Varying a minibinder against archaeal prefoldin subunit beta

The target is the beta subunit of an archaeal prefoldin, a molecular chaperone. The site runs along two of its helices and takes in loops at both ends of the chain. The binder is a minibinder of 79 residues in three helices. Every structure and binding effect described here comes from computation, not measurement.

Target sequence: MVEPPRNPEKLQSQLDDFQNLQRQAQILAMQRQQIELQLEELKMAQEELAKASGKVYKATGNLLIETTPAAAKKELTERIETMGVRAASLGKQEEKVKARGEELRQELERQVGKPEA

Starting binder sequence: GARELIRRDRERLERLARRANTRGEQFQLQLEIARVIEEAESEAGSASGPDAEAYRRFIREVERMEARNMERIRRALSQ

Predicted structure:
Amino acid sequence: MVEPPRNPEKLQSQLDDFQNLQRQAQILAMQRQQIELQLEELKMAQEELAKASGKVYKATGNLLIETTPAAAKKELTERIETMGVRAASLGKQEEKVKARGEELRQELERQVGKPEA
Amino acid sequence: GARELIRRDRERLERLARRANTRGEQFQLQLEIARVIEEAESEAGSASGPDAEAYRRFIREVERMEARNMERIRRALSQ
Repeated sequence: MVEPPRNPEKLQSQLDDFQNLQRQAQILAMQRQQIELQLEELKMAQEELAKASGKVYKATGNLLIETTPAAAKKELTERIETMGVRAASLGKQEEKVKARGEELRQELERQVGKPEA
Repeated sequence: GARELIRRDRERLERLARRANTRGEQFQLQLEIARVIEEAESEAGSASGPDAEAYRRFIREVERMEARNMERIRRALSQ
């Protein structure tokens, strides 16, 4: 007796798509995390600037270049705002990719069953 | 801890790999591999020093298993 064949080429294609979505989510998460680390560093610099008295210096390569507290504050504020927007955008993309991946995982599980616990 | 979670997941994957003889079982293995990699990446991102390195080493180990199982699936389809 011959069992009816499943559609193995479709299953393979769906598995490839799922793996690509999973990789995309991992890349987006890494990019978001890198920006969040930079944000934390900028916020720490902002706190130190608020405590500073006297002259303020910006590190550029091996040099310390004098700047003003007002210029430094403006630069930090602008960078924090810009990076915050990027992190949020990556987070939304990450959520969308994860949702699409979860849909495909559930479809694959309906076809092949869930792994043994 | 990290060592215990890695050991548990490794043992589970090895059990599934030994049983993955049908196409359905091979696909199930790939789905579980994907879950384990996702978990390990998350743990590596939140862990420090030695624990993070242990998870990254484990991910490389599991990715090799992933490649072997995908090759088995591809060969079955090219019959």

Each design is built on the best one so far, called the template, and compared with it. Mutations are always in the binder.

The starting design has no reliable placement on the target, so its Glu41, in helix 2, has no assignable contacts. What is the consequence of phenylalanine in place of Glu41? Predicted binding is greatly enhanced, and this design becomes the template. The ring lies against the target's Gln26, Ala29 and Met30. Alanine and methionine offer a nonpolar patch, which probably suits an aromatic ring much better than a charged carboxylate.

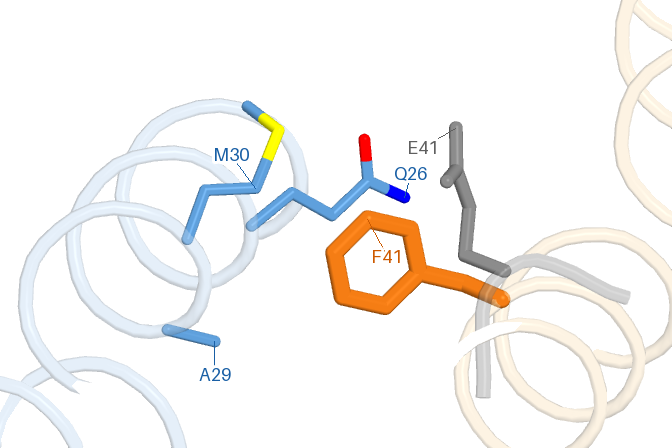
Phenylalanine (orange) in place of Glu41 (gray), with the target's Gln26, Ala29 and Met30 in blue. In every panel, a dashed line is a polar contact in that particular model; the text goes by what most predictions agree on, which may be fewer bonds.

Leu16 in helix 1 rests on the target's Pro115, and Met70 in helix 3 on its Leu15 and Gln19. Is a design with phenylalanine in place of Leu16 and valine in place of Met70 worse at binding? Yes, it is predicted to be far worse, and the template stands. Phe16 still meets Pro115, but Val70 loses Leu15 and only grazes Gln19. Valine probably lacks the reach of methionine, though neither mutation is tested alone.

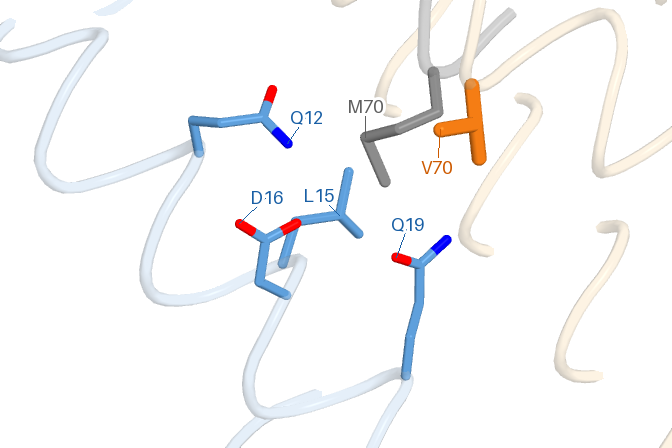
Valine in place of Met70, with the target's Gln12, Leu15, Asp16 and Gln19.

Ala34 in helix 2 sits against the target's Phe18, and its backbone hydrogen-bonds to the target's Gln22. Arg57 in helix 3 has no lasting contact. What is the effect of glycine in place of Ala34 and alanine in place of Arg57? Very unfavourable: computed binding suffers badly, and neither is kept. Gly34 retains the hydrogen bond but leaves Phe18, while the backbone of binder Leu31 gains a bond to the target's Arg105. These small shifts hardly explain the loss, which may reflect effects on this template's own fold.

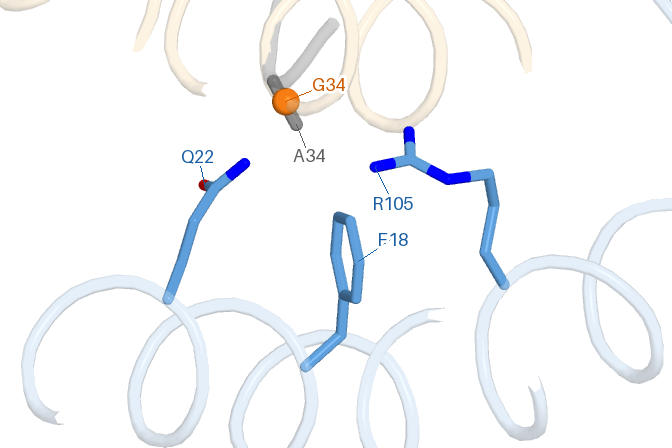
Glycine in place of Ala34, with the target's Phe18, Gln22 and Arg105.

In helix 3, Glu66 hydrogen-bonds to the target's Gln19, and Leu77 touches its Pro8 and Gln12. How does the favourability of binding respond to threonine in place of Glu66 and tryptophan in place of Leu77? It falls sharply in the prediction, so the template stays. The binder can no longer be placed reliably. Tryptophan may be too bulky for the space leucine fills, but there are no contacts to confirm this.

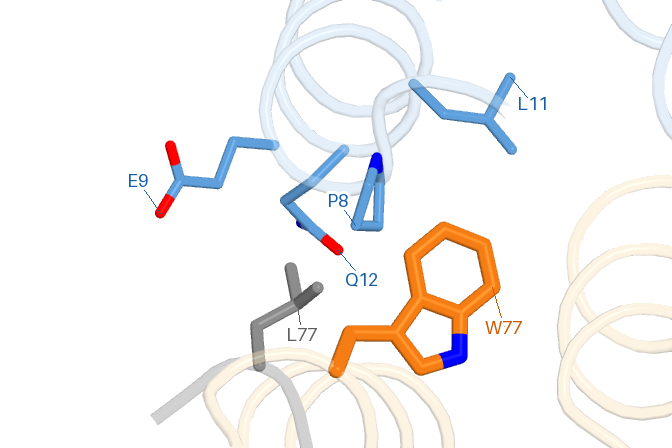
Tryptophan in place of Leu77, laid onto the template's pose, with the target's Pro8, Glu9, Leu11 and Gln12.

In helix 2, Phe27 contacts the target's Leu11, Gln12, Leu15 and Val112, Leu31 its Phe18, Leu108 and Glu109, and Ile37 brushes its Gln22 and Gln26. Leu77 meets its Pro8 and Gln12. Does glutamine in place of both Phe27 and Leu31, with asparagine in place of Ile37 and arginine in place of Leu77, favour binding or disfavour it? The set strongly disfavours predicted binding and is dropped. No dependable pose remains. Making four nonpolar side chains polar probably removes much of the surface that covers the target's hydrophobic residues.

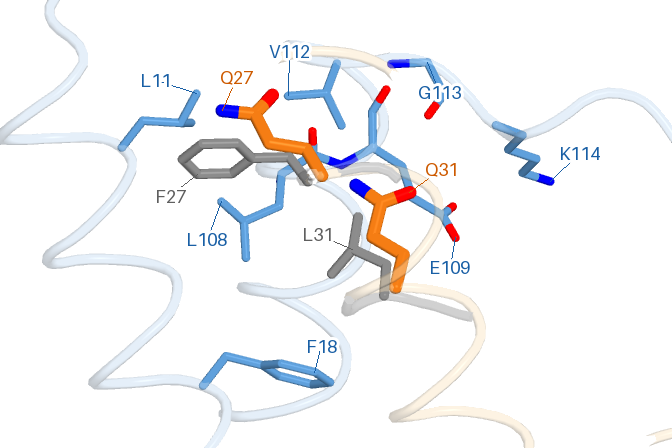
Glutamine in place of Phe27 and Leu31, laid onto the template's pose, with target residues including Leu11, Phe18, Leu108 and Val112.

Ile37 only skims the target's Gln22 and Gln26. Briefly, what does glutamate in place of Ile37 do to binding? Essentially nothing, by the prediction, and the template is unchanged. Glu37 forms a salt bridge with the target's Arg23. The attraction may do little more than repay the cost of drawing both charges away from water.

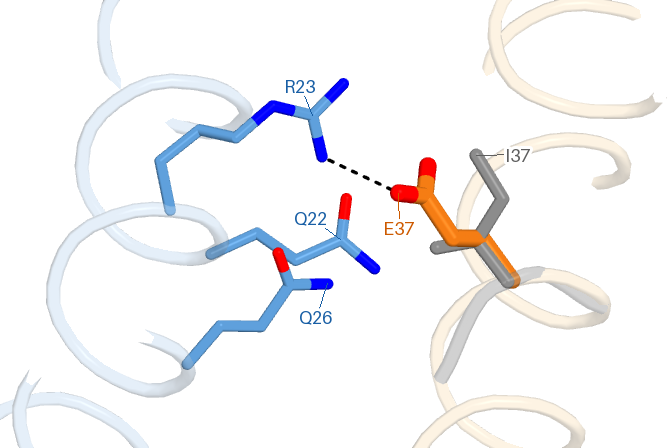
Glutamate in place of Ile37, with the target's Gln22, Arg23 and Gln26.

Glu32 in helix 2 leans on the target's Pro115. What follows from valine in place of Glu32? Modelled binding is about the same, so the template remains. Val32 also meets Pro115, while binder Leu16 loses touch with it. A nonpolar side chain suits a proline ring, but here one contact may simply offset another.

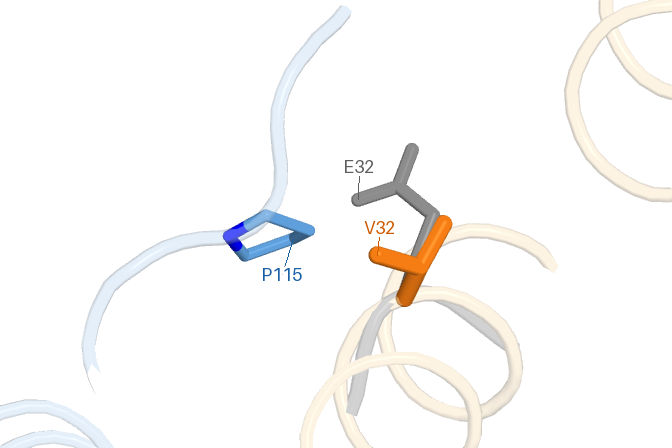
Valine in place of Glu32, with the target's Pro115.

While Glu32 touches the target's Pro115, Ile73 in helix 3 touches its Gln12. Is binding worse with valine in place of Glu32 and asparagine in place of Ile73? No, the predictions are comparable, and the template stays. Val32 keeps Pro115, and Asn73 scarcely reaches Gln12. Binder Phe27, Arg35 and Met70 pick up the target's Pro5, Arg105 and Asp16 respectively, while Leu16 loses the target's Pro115 and Phe27 its Val112. The packing of Ile73 seems dispensable, or else is made up elsewhere.

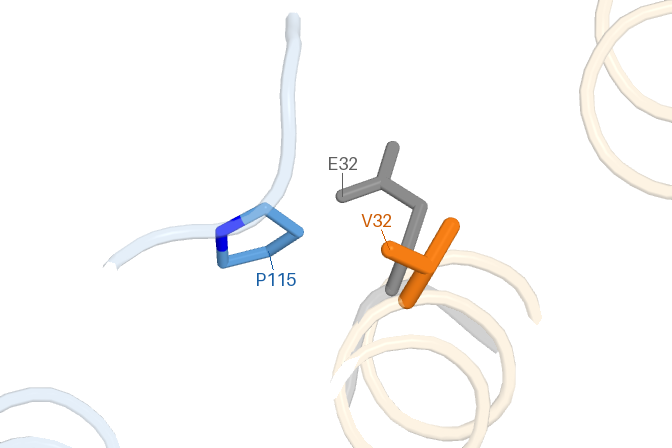
Valine in place of Glu32, one of the two mutations, with the target's Pro115.

The binder's Arg23, in helix 2, lies against the target's Pro8, and Glu66 hydrogen-bonds to the target's Gln19. How would you characterise isoleucine in place of Arg23 with threonine in place of Glu66? Neutral: predicted binding hardly moves, and neither is adopted. Ile23 meets the target's Pro5 instead, and Thr66 only grazes Gln19. That hydrogen bond appears expendable, which points to tryptophan as the likelier problem in the earlier design containing Thr66.

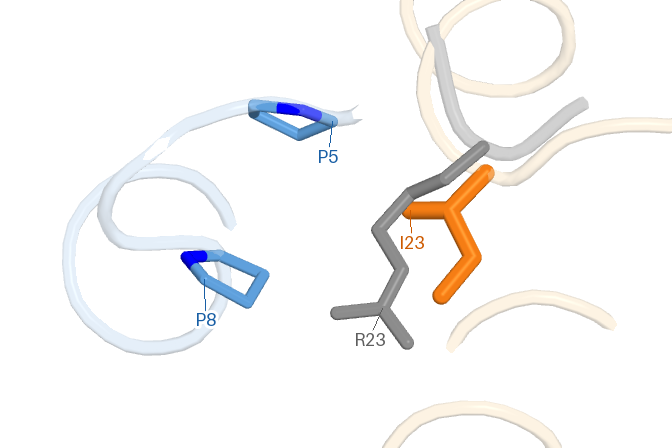
Isoleucine in place of binder Arg23, with the target's Pro5 and Pro8.

Ile37 brushes the target's Gln22 and Gln26, and Glu63 in helix 3 has no regular target partner. How is the favourability of binding affected by glutamate in place of Ile37 and arginine in place of Glu63? It is computed to go up, and both enter the template. Glu37 still only brushes the glutamines. Arg63 hydrogen-bonds to Gln26 and lies against the target's Arg23 despite their like charges. Binder Gln30 gains packing and a hydrogen bond with the target's Gln19, and Leu31 reaches the target's Leu15. Since Glu37 alone is neutral, the gain probably comes from the long, hydrogen-donating arginine or from the pairing.

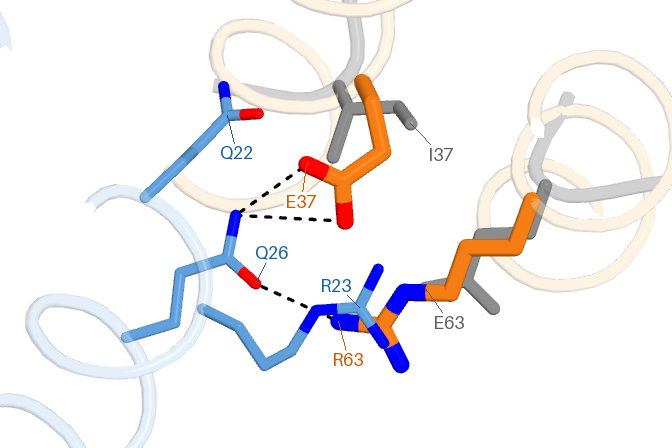
Glutamate in place of Ile37 and arginine in place of Glu63, with the target's Gln22, Arg23 and Gln26.

Glu38 in helix 2 hydrogen-bonds to the target's Gln26. Does threonine in place of Glu38 favour binding or disfavour it? It disfavours modelled binding and is not kept. Thr38 bonds to the target's Gln22 instead. Threonine is shorter, uncharged and less suited to a helix, any of which could make this a poor trade.

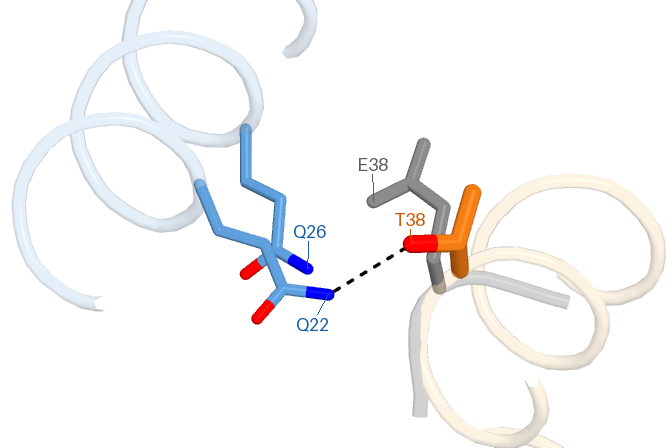
Threonine in place of Glu38, with the target's Gln22 and Gln26.

Leu16 rests on the target's Pro115, while Glu66 now touches the target's Gln19 and forms a salt bridge with its Arg23. In short, what does proline in place of both Leu16 and Glu66 do? It severely impairs predicted binding, and the template stands. No trustworthy pose emerges. Proline lacks the backbone hydrogen that helices rely on, so helices 1 and 3 are probably disrupted.

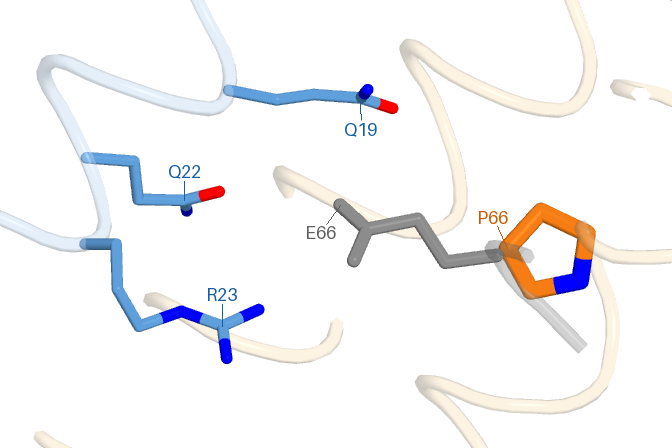
Proline in place of Glu66, laid onto the template's pose, with the target's Gln19, Gln22 and Arg23.

Ser42 in helix 2 makes no consistent contact with the target. What is the consequence of glutamate in place of Ser42? Expected binding is essentially unaltered, and serine stays. Glu42 finds no partner either, suggesting that this position lies outside the interface.

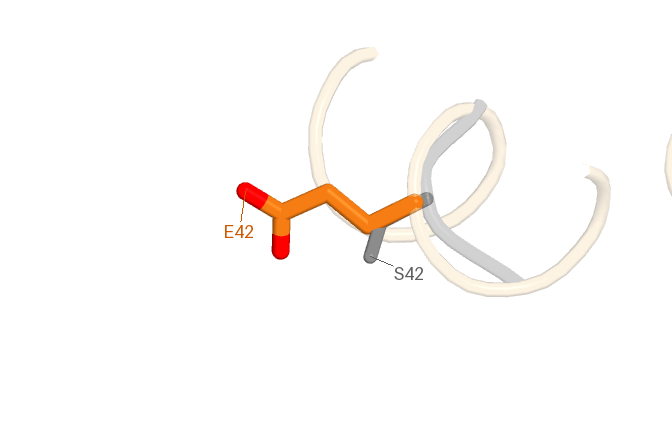
Glutamate in place of Ser42, with no target residue near enough to draw.

Along helix 2, Gly24 skims the target's Val2 and Pro5, and Phe27 covers its Pro5, Leu11, Gln12, Leu15 and Val112. Ala34 meets its Phe18 and Gln22, and Glu38 its Gln26. Is binding worse with methionine in place of Gly24, glycine in place of Phe27, tyrosine in place of Ala34 and histidine in place of Glu38? Yes, far worse in the prediction, and all four are dropped. Met24 lies against the target's Val2, Pro5 and Val112, Tyr34 against its Leu15, Phe18 and Gln19, and His38 against its Gln22. However, Gly27 keeps only a faint touch on Val112, and binder Gln28 and Gln30 lose the target's Lys114 and Gln19. The added contacts may fail to compensate for a gap at position 27, though the blame cannot be divided.

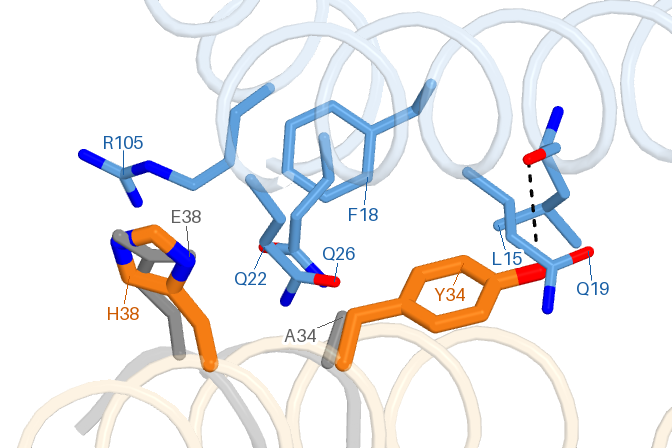
Tyrosine in place of Ala34 and histidine in place of Glu38, with target residues including Leu15, Phe18, Gln22 and Gln26.

Arg19 in helix 1 just reaches the target's Glu116 and Ala117, and Phe41 covers its Gln26, Ala29 and Met30. What is the effect of glutamine in place of both Arg19 and Phe41? Unfavourable: computed binding suffers, and the template remains. Binder position 19 loses contact, and Gln41 only grazes Gln26. Among other shifts, binder Glu38 trades its bond to Gln26 for a salt bridge with the target's Arg105. Uncovering the nonpolar patch is the likely cost, consistent with the effect of introducing Phe41 alone.

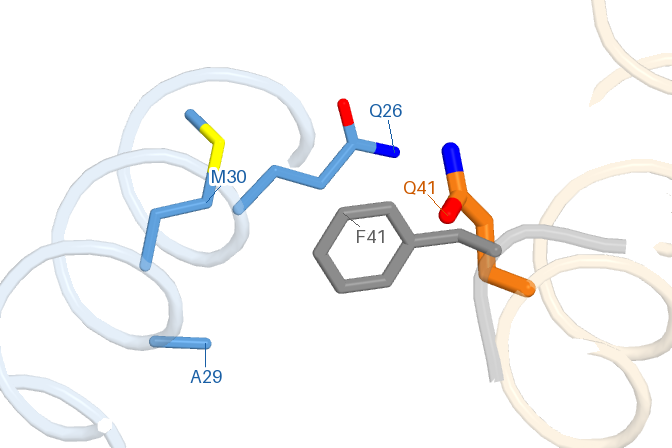
Glutamine in place of Phe41, with the target's Gln26, Ala29 and Met30.

Binder Arg23 touches the target's Pro5 and Pro8, and Phe27 its Pro5, Leu11, Gln12, Leu15 and Val112. Gly24 skims its Val2 and Pro5, and Glu32 its Pro115. How does the favourability of binding change with leucine in place of Arg23, arginine in place of Gly24, valine in place of Phe27 and alanine in place of Glu32? It is predicted to rise, and all four join the template. Leu23 meets Pro5, Val27 keeps Leu15 and Val112, and Ala32 settles on Pro115. Arg24 hydrogen-bonds to the target's backbone at Gln111 and Val112, while binder Arg12 and Arg15 do so at Glu116 and Ala117. Binder Leu16 and Gln30 lose some contacts. Arginine suits exposed backbone carbonyls, so a better grip on the target's tail is plausible, but no single mutation can take the credit.

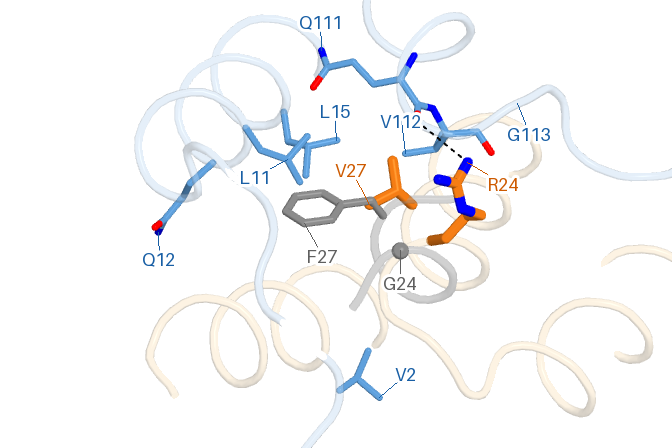
Valine in place of Phe27 and arginine in place of Gly24, with target residues including Leu11, Leu15, Gln111 and Val112.

Ala34 still touches the target's Phe18 and bonds through its backbone to the target's Gln22. Does serine in place of Ala34 favour binding or disfavour it? Neither, the prediction suggests, so alanine stays. Ser34 keeps both contacts and adds hydrogen bonds to the target's Gln22 and Arg105. These may merely replace bonds the hydroxyl would make with water.

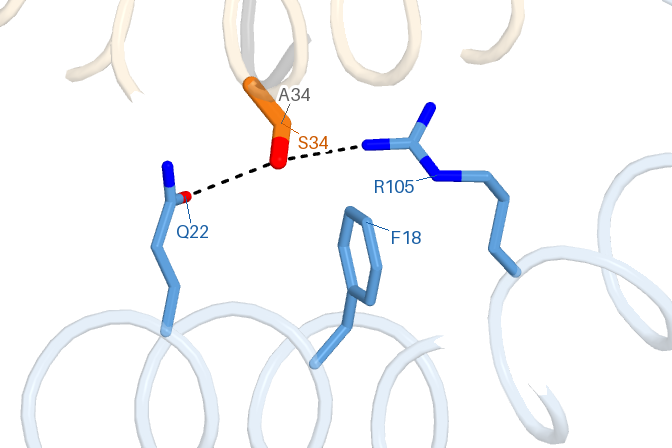
Serine in place of Ala34, with the target's Phe18, Gln22 and Arg105.

Ala34 meets the target's Phe18 and Gln22, while Glu66 hydrogen-bonds to its Gln19 and pairs with its Arg23. Briefly, what do glycine in place of Ala34 and lysine in place of Glu66 do? They have no clear effect on modelled binding, and the template holds. Gly34 leaves Phe18, and Lys66 gives up the salt bridge but lies along Gln19 and bonds to Gln22. Binder Gln30 gains a bond to Gln19, and Glu38 a salt bridge with the target's Arg105, which may compensate. Glycine is tolerated here, so the earlier loss with Gly34 may owe more to removing Arg57 or to the different surroundings.

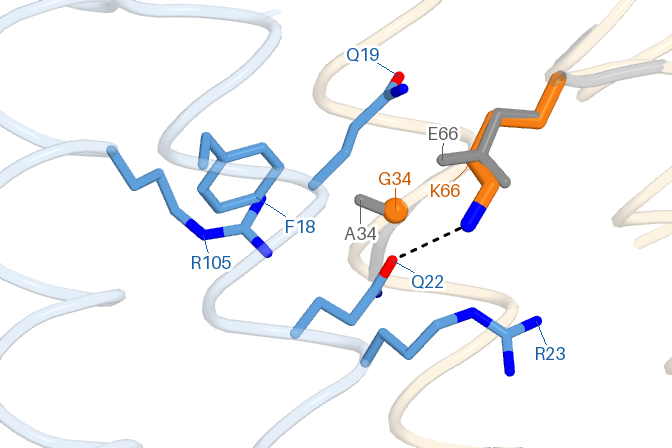
Lysine in place of Glu66 and glycine in place of Ala34, with the target's Phe18, Gln19, Gln22, Arg23 and Arg105.

In helix 1, Arg12 contacts the target's Glu116 and Ala117, and Arg19 forms a salt bridge with Glu116. Val27 touches the target's Leu15 and Val112, and Phe41 its Gln26 and Met30. What follows from methionine in place of Arg12, serine in place of Arg19, threonine in place of Val27 and leucine in place of Phe41? Predicted binding is reduced, and none is kept. Met12 and Ser19 let go of the tail, Thr27 retains both partners, and Leu41 keeps Gln26 but loses Met30. Releasing the tail and shrinking the side chain at 41 probably both contribute, though they are not separated.

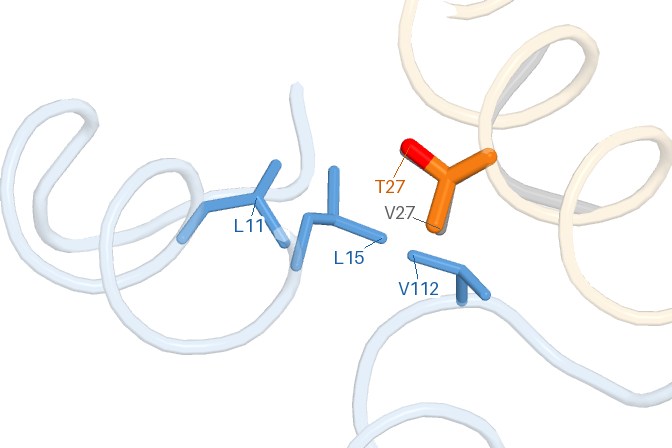
Threonine in place of Val27, with the target's Leu11, Leu15 and Val112.

The best design overall is the last template, carrying Leu23, Arg24, Val27, Ala32, Glu37, Phe41 and Arg63. It has a confidently modelled interface and is predicted to bind far better than the start.

Final binder sequence: GARELIRRDRERLERLARRANTLREQVQLQLAIARVEEEAFSEAGSASGPDAEAYRRFIREVRRMEARNMERIRRALSQ

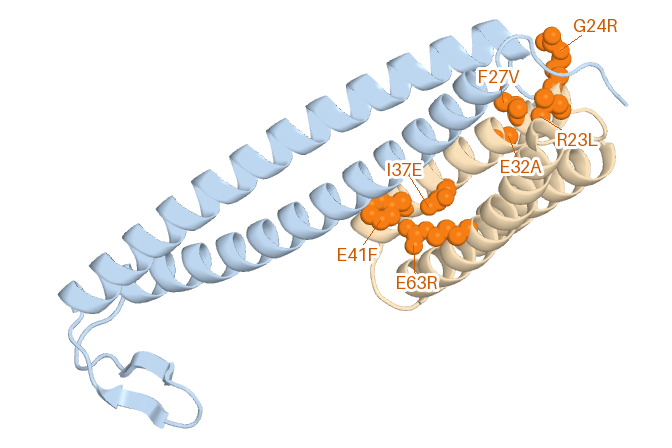
The whole final complex, with the target pale blue, the binder pale orange and the side chains that differ from the start as orange spheres.

The predictions favour a binder whose helix 2 lays nonpolar side chains along the target. The clearest preference is phenylalanine at 41, against the target's Gln26 and Met30. Leucine at 31 covers the target's Phe18 and Leu108, valine or phenylalanine at 27 meets its Leu15 and Val112, and a small residue suffices at 34. In helix 3, Met70 and Leu77 extend this packing, although their support comes from combined mutations.

Around that core, the predictions favour long polar side chains: glutamate at 38, Arg63 with Glu37 beside the target's Gln26, and arginines at 12, 15, 19 and 24 facing the backbone and Glu116 at the target's C-terminal end. Binder positions 32, 42, 66 and 73 tolerate some variation, and an extra hydrogen bond or salt bridge need not improve computed binding. The predictions argue against making the nonpolar face polar or putting proline in the helices and, less certainly, against glycine at 27, a short side chain at 70 and large rings at 34 or 77.